# Side-chain replacements in a minibinder against an Activator of Hsp90 ATPase homologue

The target is a bacterial Activator of Hsp90 ATPase homologue 1/2-like C-terminal domain-containing protein.

Target sequence: MNQPSPAHELLVRKNITVAASPERAFEVFAREMGSWWPLPTHHIGAAEAVDVVVEPFAGGRWFERGADGIECDWGGVIAWEPPHRLLLAWELDAEWKHDPSVRSEVEVRFVPEGGGTRVELEHRKLSVFGERAAELRGILDSPGGWGGMLQEFAAKAR

Starting binder sequence: VERIKRILKRLRRQYRKIKRLYIDFLENGDLSDIKYQGDLEVGLINLDSMIKRYEKELKEAQQ

All structures and outcomes here come from computation, not from laboratory measurement.

Trial 1. The binder takes I to F at position 7 and G to Q at position 38, and is predicted to bind far more weakly than the starting design, which is the initial baseline. I7, on the first helix, rests against target A46, while G38, on the second, grazes target P143 and G144. Both replacements add bulk, but the variant cannot be placed reliably, so crowding is only a guess.

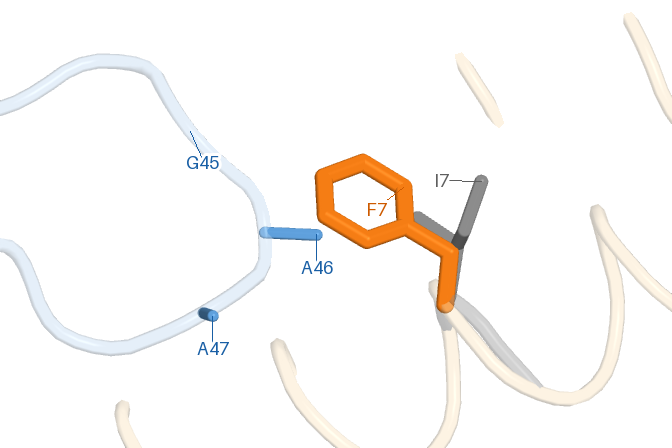
I to F at position 7, overlaid on the baseline near target G45, A46 and A47, with the old side chain gray, the new one orange and target residues blue. Here and below, any dashes link polar atoms that lie close in one sampled model; the text goes by what most predictions agree on, which may be fewer bonds.

Trial 2. With N to D at position 46 and S to Y at position 49, the design comes out far behind in the prediction. On the binder's second helix, N46 lies against target W96 and hydrogen bonds to it, and S49 skims target E95 and W96. No dependable complex emerges, though burying a charge beside tryptophan could be costly.

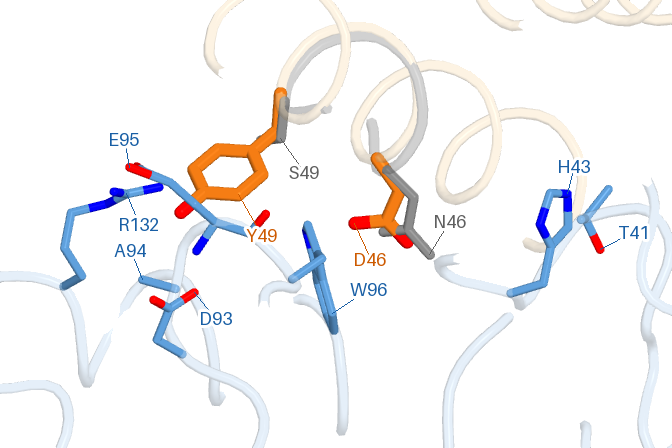
N to D at position 46 and S to Y at position 49, overlaid on the baseline near target E95 and W96.

Trial 3. Q to E at position 14, N to E at position 46 and M to F at position 50 give what is expected to be a much weaker binder. Binder Q14 hydrogen bonds to target H43 and the A46 backbone, and binder M50 touches target I44. The new contacts are unknown, but glutamate adds charge and cannot donate hydrogen bonds as the original amides can.

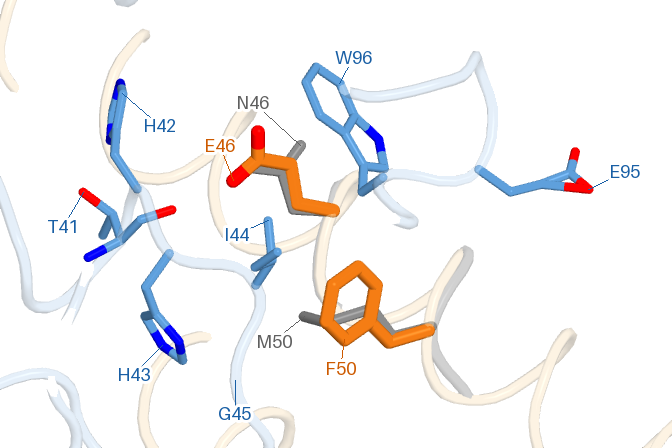
M to F at position 50 and N to E at position 46, overlaid on the baseline near target H43, I44 and W96.

Trial 4. The replacements are V to N at position 42 and N to T at position 46, and predicted binding is far weaker. Binder V42 sits against target H42 and G144. A polar amide may suit that spot poorly, and threonine may fall short of target W96, but the modelled arrangement is too uncertain to check either idea.

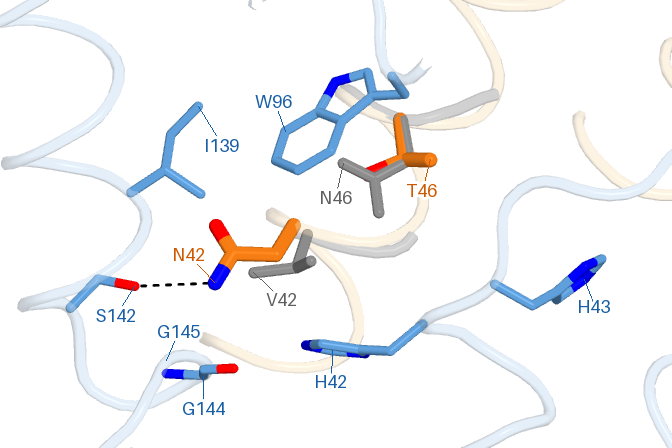
V to N at position 42 and N to T at position 46, with target H42, W96 and G144.

Trial 5. Combining G to Y at position 38 with D to L at position 39 puts the design far behind in the prediction. Binder D39 touches target H42 and lies near the similarly charged E152. Leucine should remove that repulsion, yet the variant finds no trustworthy placement, and either replacement could be responsible.

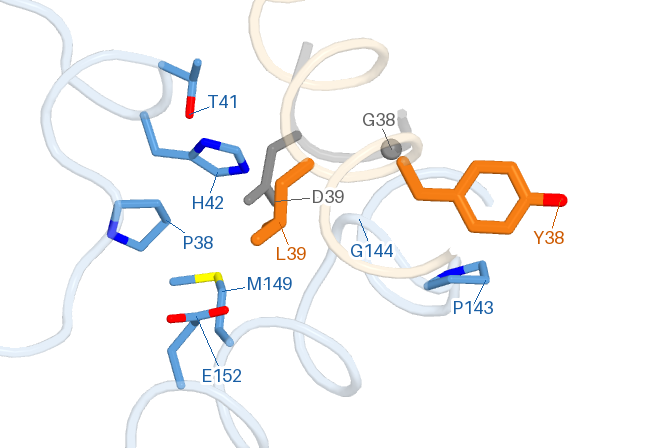
D to L at position 39 and G to Y at position 38, with target H42, P143, G144 and E152.

Trial 6. A variant with R to K at position 10 and D to P at position 39 is predicted to bind much more weakly. Binder R10 forms a salt bridge with target D68, which lysine could in principle preserve. Proline lacks the backbone hydrogen a helix relies on, making it the likelier cause, although there is no reliable structure to confirm this.

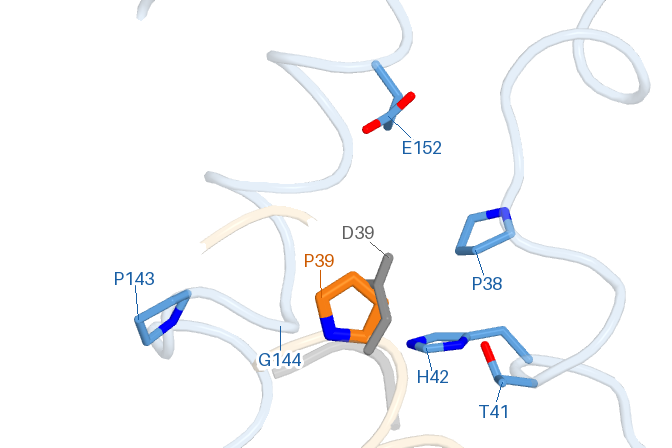
D to P at position 39, with target P38, T41, H42 and E152.

Trial 7. Together, I to F at position 7, G to S at position 38 and N to D at position 46 are expected to make a far weaker binder. How it would meet the target is unresolved. As in trial 2, aspartate replaces the partner of target W96, which adds to the suspicion against a charge there without isolating it.

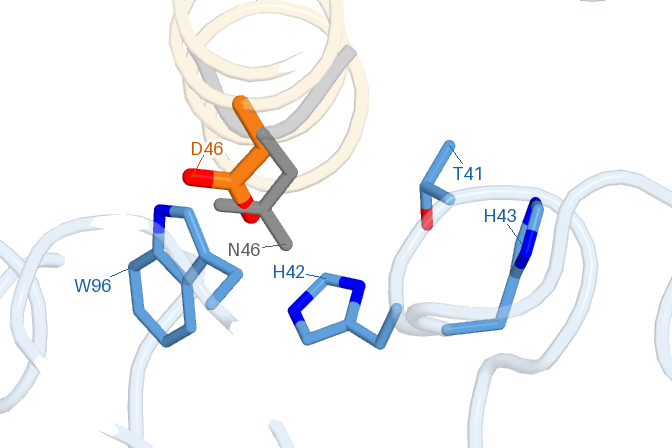
N to D at position 46, overlaid on the baseline near target H42, H43 and W96.

Trial 8. This design carries K to R at position 17, I to F at position 34 and R to F at position 53, and falls far behind in the prediction. In the baseline binder, K17 has no lasting partner, I34 touches target P143, and R53 lies along target K97. Rigid rings may fit these surfaces poorly, but their contacts cannot be assigned.

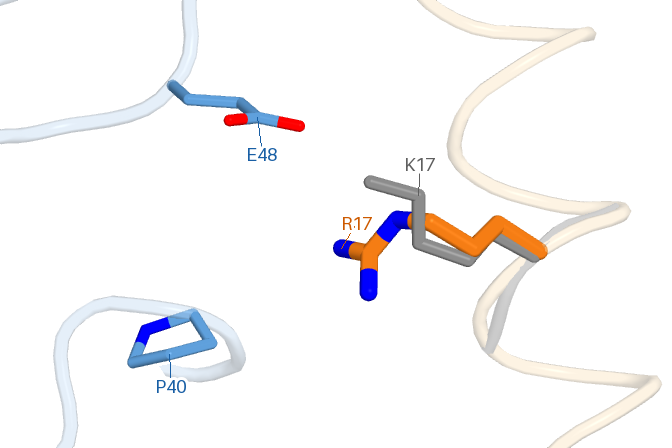
K to R at position 17, overlaid on the baseline near target P40 and E48.

Trial 9. After G to Y at position 38 and R to W at position 53, the binder is predicted to bind far more weakly. Large rings replace the residues beside target P143 and K97, and no credible complex results. Neither can be blamed alone, and the starting design remains the baseline.

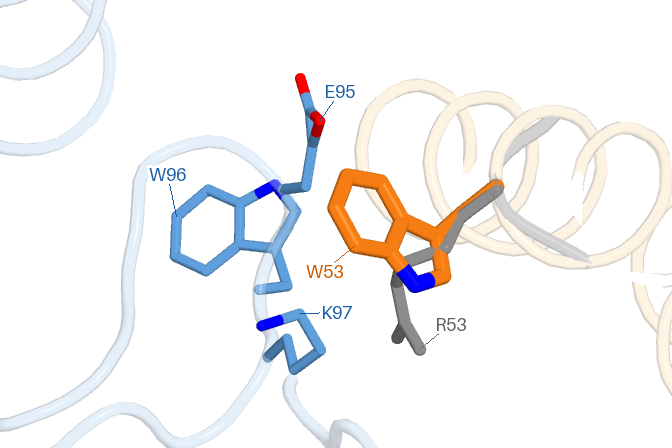
R to W at position 53, overlaid on the baseline near target E95, W96 and K97.

Trial 10. With G to L at position 38 and N to M at position 46, the design is predicted to bind more tightly. L38 rests on target P143, which glycine only grazes. M46 gives up the hydrogen bond to target W96 but stays against it, and its flexible, nonpolar chain plausibly suits the indole ring. Elsewhere, binder Q14 gains a hydrogen bond to the target's A47 backbone, and binder R10 takes over from I7 in touching target A46. Both replacements enter the baseline, with their separate contributions unknown.

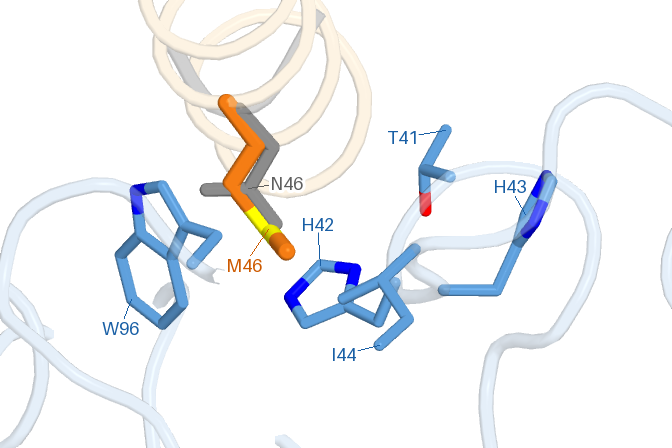
N to M at position 46, with target H43, I44 and W96.

Trial 11. The combination of I to H at position 7, D to H at position 39 and R to A at position 53 comes out behind in the prediction. H7 settles against target A46, H39 reaches target P38 and E152 as well as H42, and A53 touches target E95 instead of K97. Binder E57 gains a salt bridge to target K97, while binder K35 loses contact with target G148. These mostly added contacts do not explain the result.

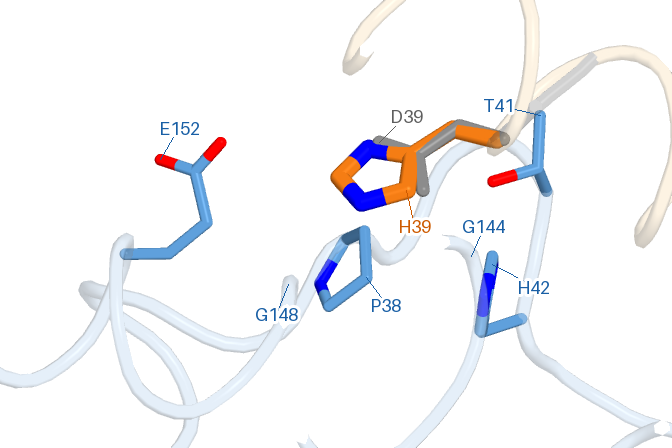
D to H at position 39, with target P38, H42 and E152.

Trial 12. Making Q to Y at position 14, M to L at position 50 and R to Y at position 53 leads to much weaker predicted binding. Binder Q14 hydrogen bonds to target H43 and the backbone of A46 and A47, while binder M50 spans target I44 and W96. Tyrosine may be unable to reproduce glutamine's bonding geometry, though the variant's placement is too doubtful to tell.

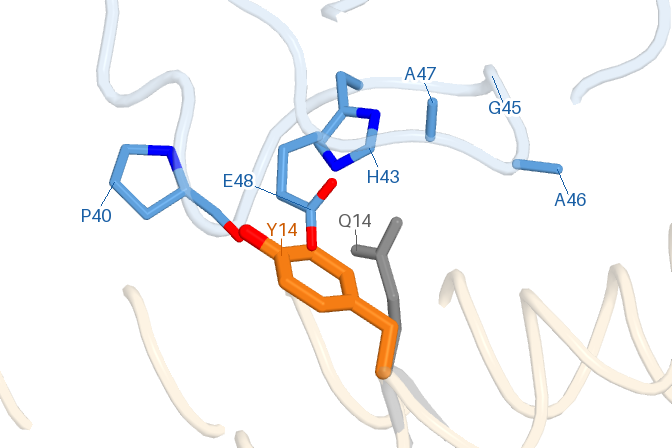
Q to Y at position 14, overlaid on the baseline near target H43, A46 and A47.

Trial 13. The binder takes K to V at position 35 and K to R at position 56, and comes out ahead in the prediction. V35 still touches target E152 but loses lysine's salt bridge to it and the contact with target G148. R56 forms a salt bridge with target E95 where K56 has no steady partner, perhaps because arginine reaches farther and pairs well with a carboxylate. Binder D39 also gains contact with target P38 and a backbone hydrogen bond to target T41. Both replacements are carried forward.

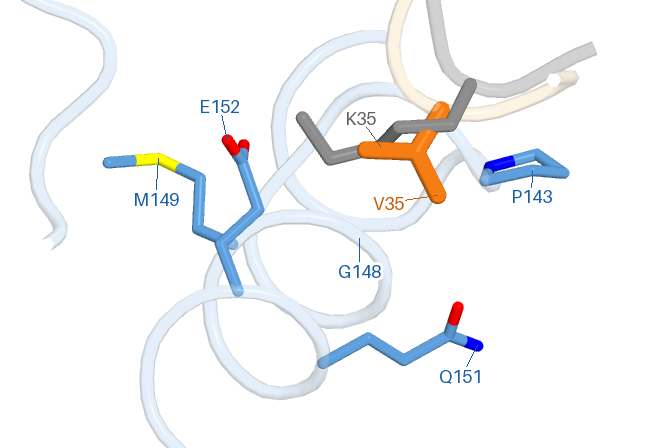
K to V at position 35, with target G148, Q151 and E152.

Trial 14. A design with K to R at position 9, L to G at position 38 and S to T at position 49 is expected to be a stronger binder. Position 9 makes no steady target contact either way, and the restored G38 only skims target P143 and G144. T49 sits against target E95 and W96, which serine merely brushes, so its extra methyl group may fill a gap. Binder I7, V35 and V42 also gain contact with target A46, G148 and I139, respectively. All three replacements join the baseline, and the dispensability of L38 suggests that M46 matters more in trial 10.

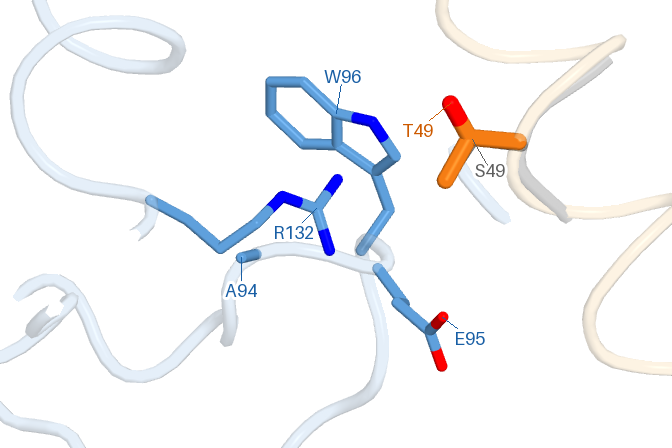
S to T at position 49, with target A94, E95 and W96.

Trial 15. Pairing R to S at position 10 with V to K at position 35 leaves predicted binding about the same. S10 loses the salt bridge to target D68 but hydrogen bonds to the target's A46 backbone, while K35 recovers its salt bridge to target E152. The effects may cancel, or each may be small. The baseline keeps R10 and V35.

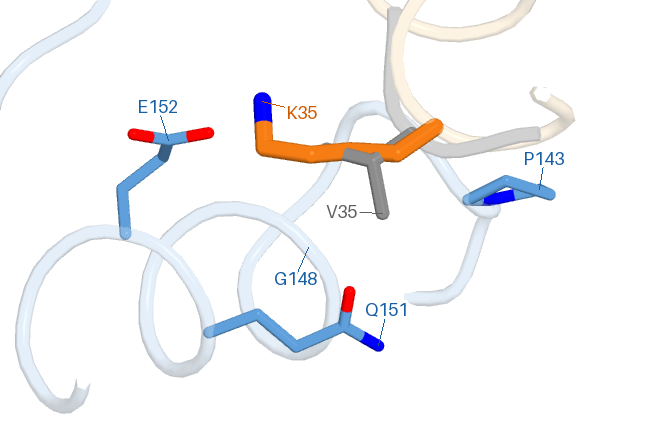
V to K at position 35, with target G148, Q151 and E152.

Trial 16. With D to Y at position 39, L to S at position 40 and V to L at position 42, the design is predicted to bind more weakly. Y39 extends across target G144, G148, M149 and E152 and hydrogen bonds to the G148 backbone, while S40 and L42 keep their predecessors' partners. However, binder V35 parts from target E152, and binder I45 from target I139. The larger side chains may be fitting in at their neighbors' expense.

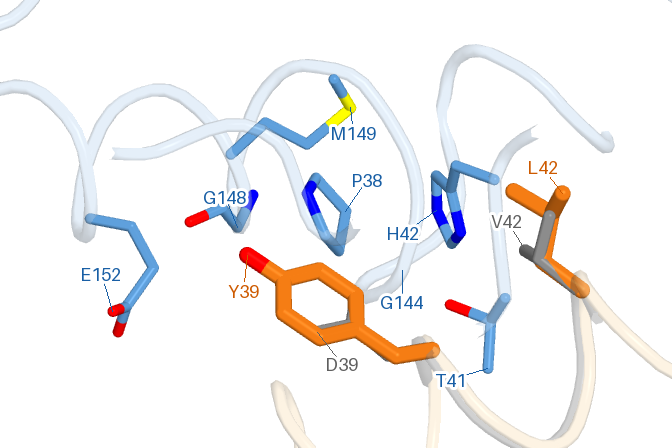
D to Y at position 39 and V to L at position 42, with target H42, G144, G148 and E152.

Trial 17. The replacements Q to R at position 14, D to N at position 39 and V to W at position 42 come out roughly level in the prediction. R14 keeps a hydrogen bond to target H43 and bonds to the backbone of G45 instead of A46. N39 exchanges the charge repulsion with target E152 for a hydrogen bond, and W42 reaches additional target residues W96, L140 and G145. The contacts do not reveal why these apparent gains bring no advantage, and the baseline stands.

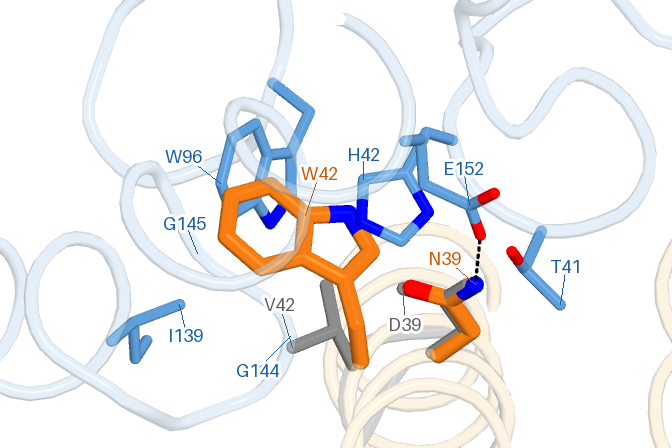
V to W at position 42 and D to N at position 39, with target H42, W96, I139 and E152.

Trial 18. Q to F at position 14 and R to Y at position 53 yield what is expected to be a far weaker binder. The variant has no dependable placement, but phenylalanine's side chain cannot supply glutamine's hydrogen bonds to target H43 and A46. Binder R53, which in this baseline lies against target E95 and K97 and hydrogen bonds to the E95 backbone, may also be hard to replace.

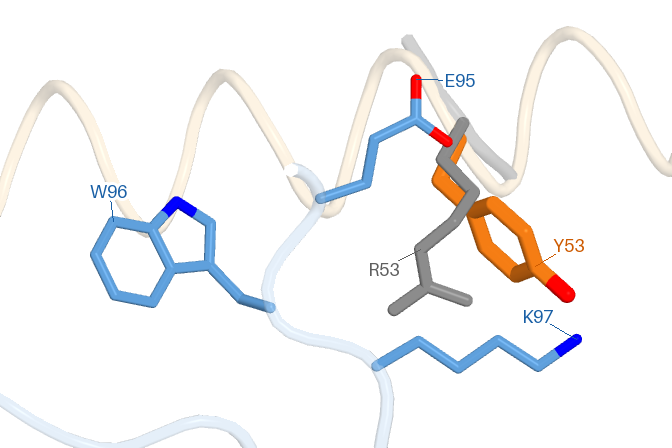
R to Y at position 53, overlaid on the baseline near target E95, W96 and K97.

Trial 19. Introducing G to D at position 38 and M to G at position 46 leaves the design far behind in the prediction. Glycine removes the side chain that meets target W96 and tends to loosen a helix, while aspartate brings charge to the spot beside target P143 and G144. Either could matter, and the complex is too uncertain to distinguish them.

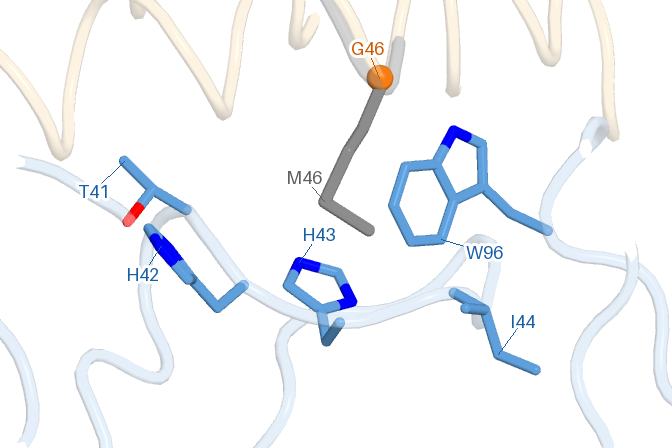
M to G at position 46, overlaid on the baseline near target H43, I44 and W96.

The best design overall is the baseline from trial 14, which has a confidently modelled interface and is predicted to bind far more tightly than the start. It carries K to R at positions 9 and 56, K to V at position 35, N to M at position 46 and S to T at position 49.

Final binder sequence: VERIKRILRRLRRQYRKIKRLYIDFLENGDLSDIVYQGDLEVGLIMLDTMIKRYERELKEAQQ

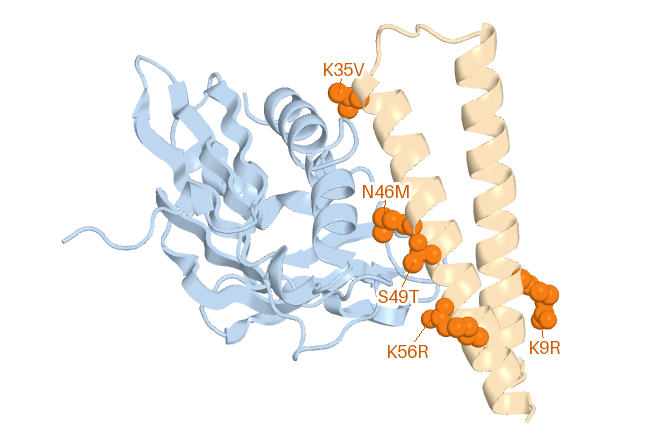
The whole final complex, with the target pale blue, the binder pale orange and the side chains that differ from the start as orange spheres.

The predictions favor a binder whose second helix lays mostly nonpolar side chains against the target. Binder M46 and M50 meet target W96, with a compact T49 alongside, while binder V42 and I45 cover target I139. Around that core they favor polar partners: binder R53 and R56 for target E95, and a hydrogen bond donor at position 14, glutamine or possibly arginine, for target H43 and the nearby backbone. Binder positions 10 and 35 appear more forgiving, position 38 accommodates glycine or leucine, and position 42 can hold even tryptophan in one combination.

The predictions disfavor designs with an acidic residue, threonine or glycine at binder position 46, aromatic rings at 14 or 53, or proline within the second helix. At position 39, designs with aspartate or asparagine fare better than those with bulkier residues, even when the latter touch more of the target. Because every trial combines replacements, these preferences are inferences, and together they point to a snug fit around target W96 with the surrounding hydrogen bonds preserved.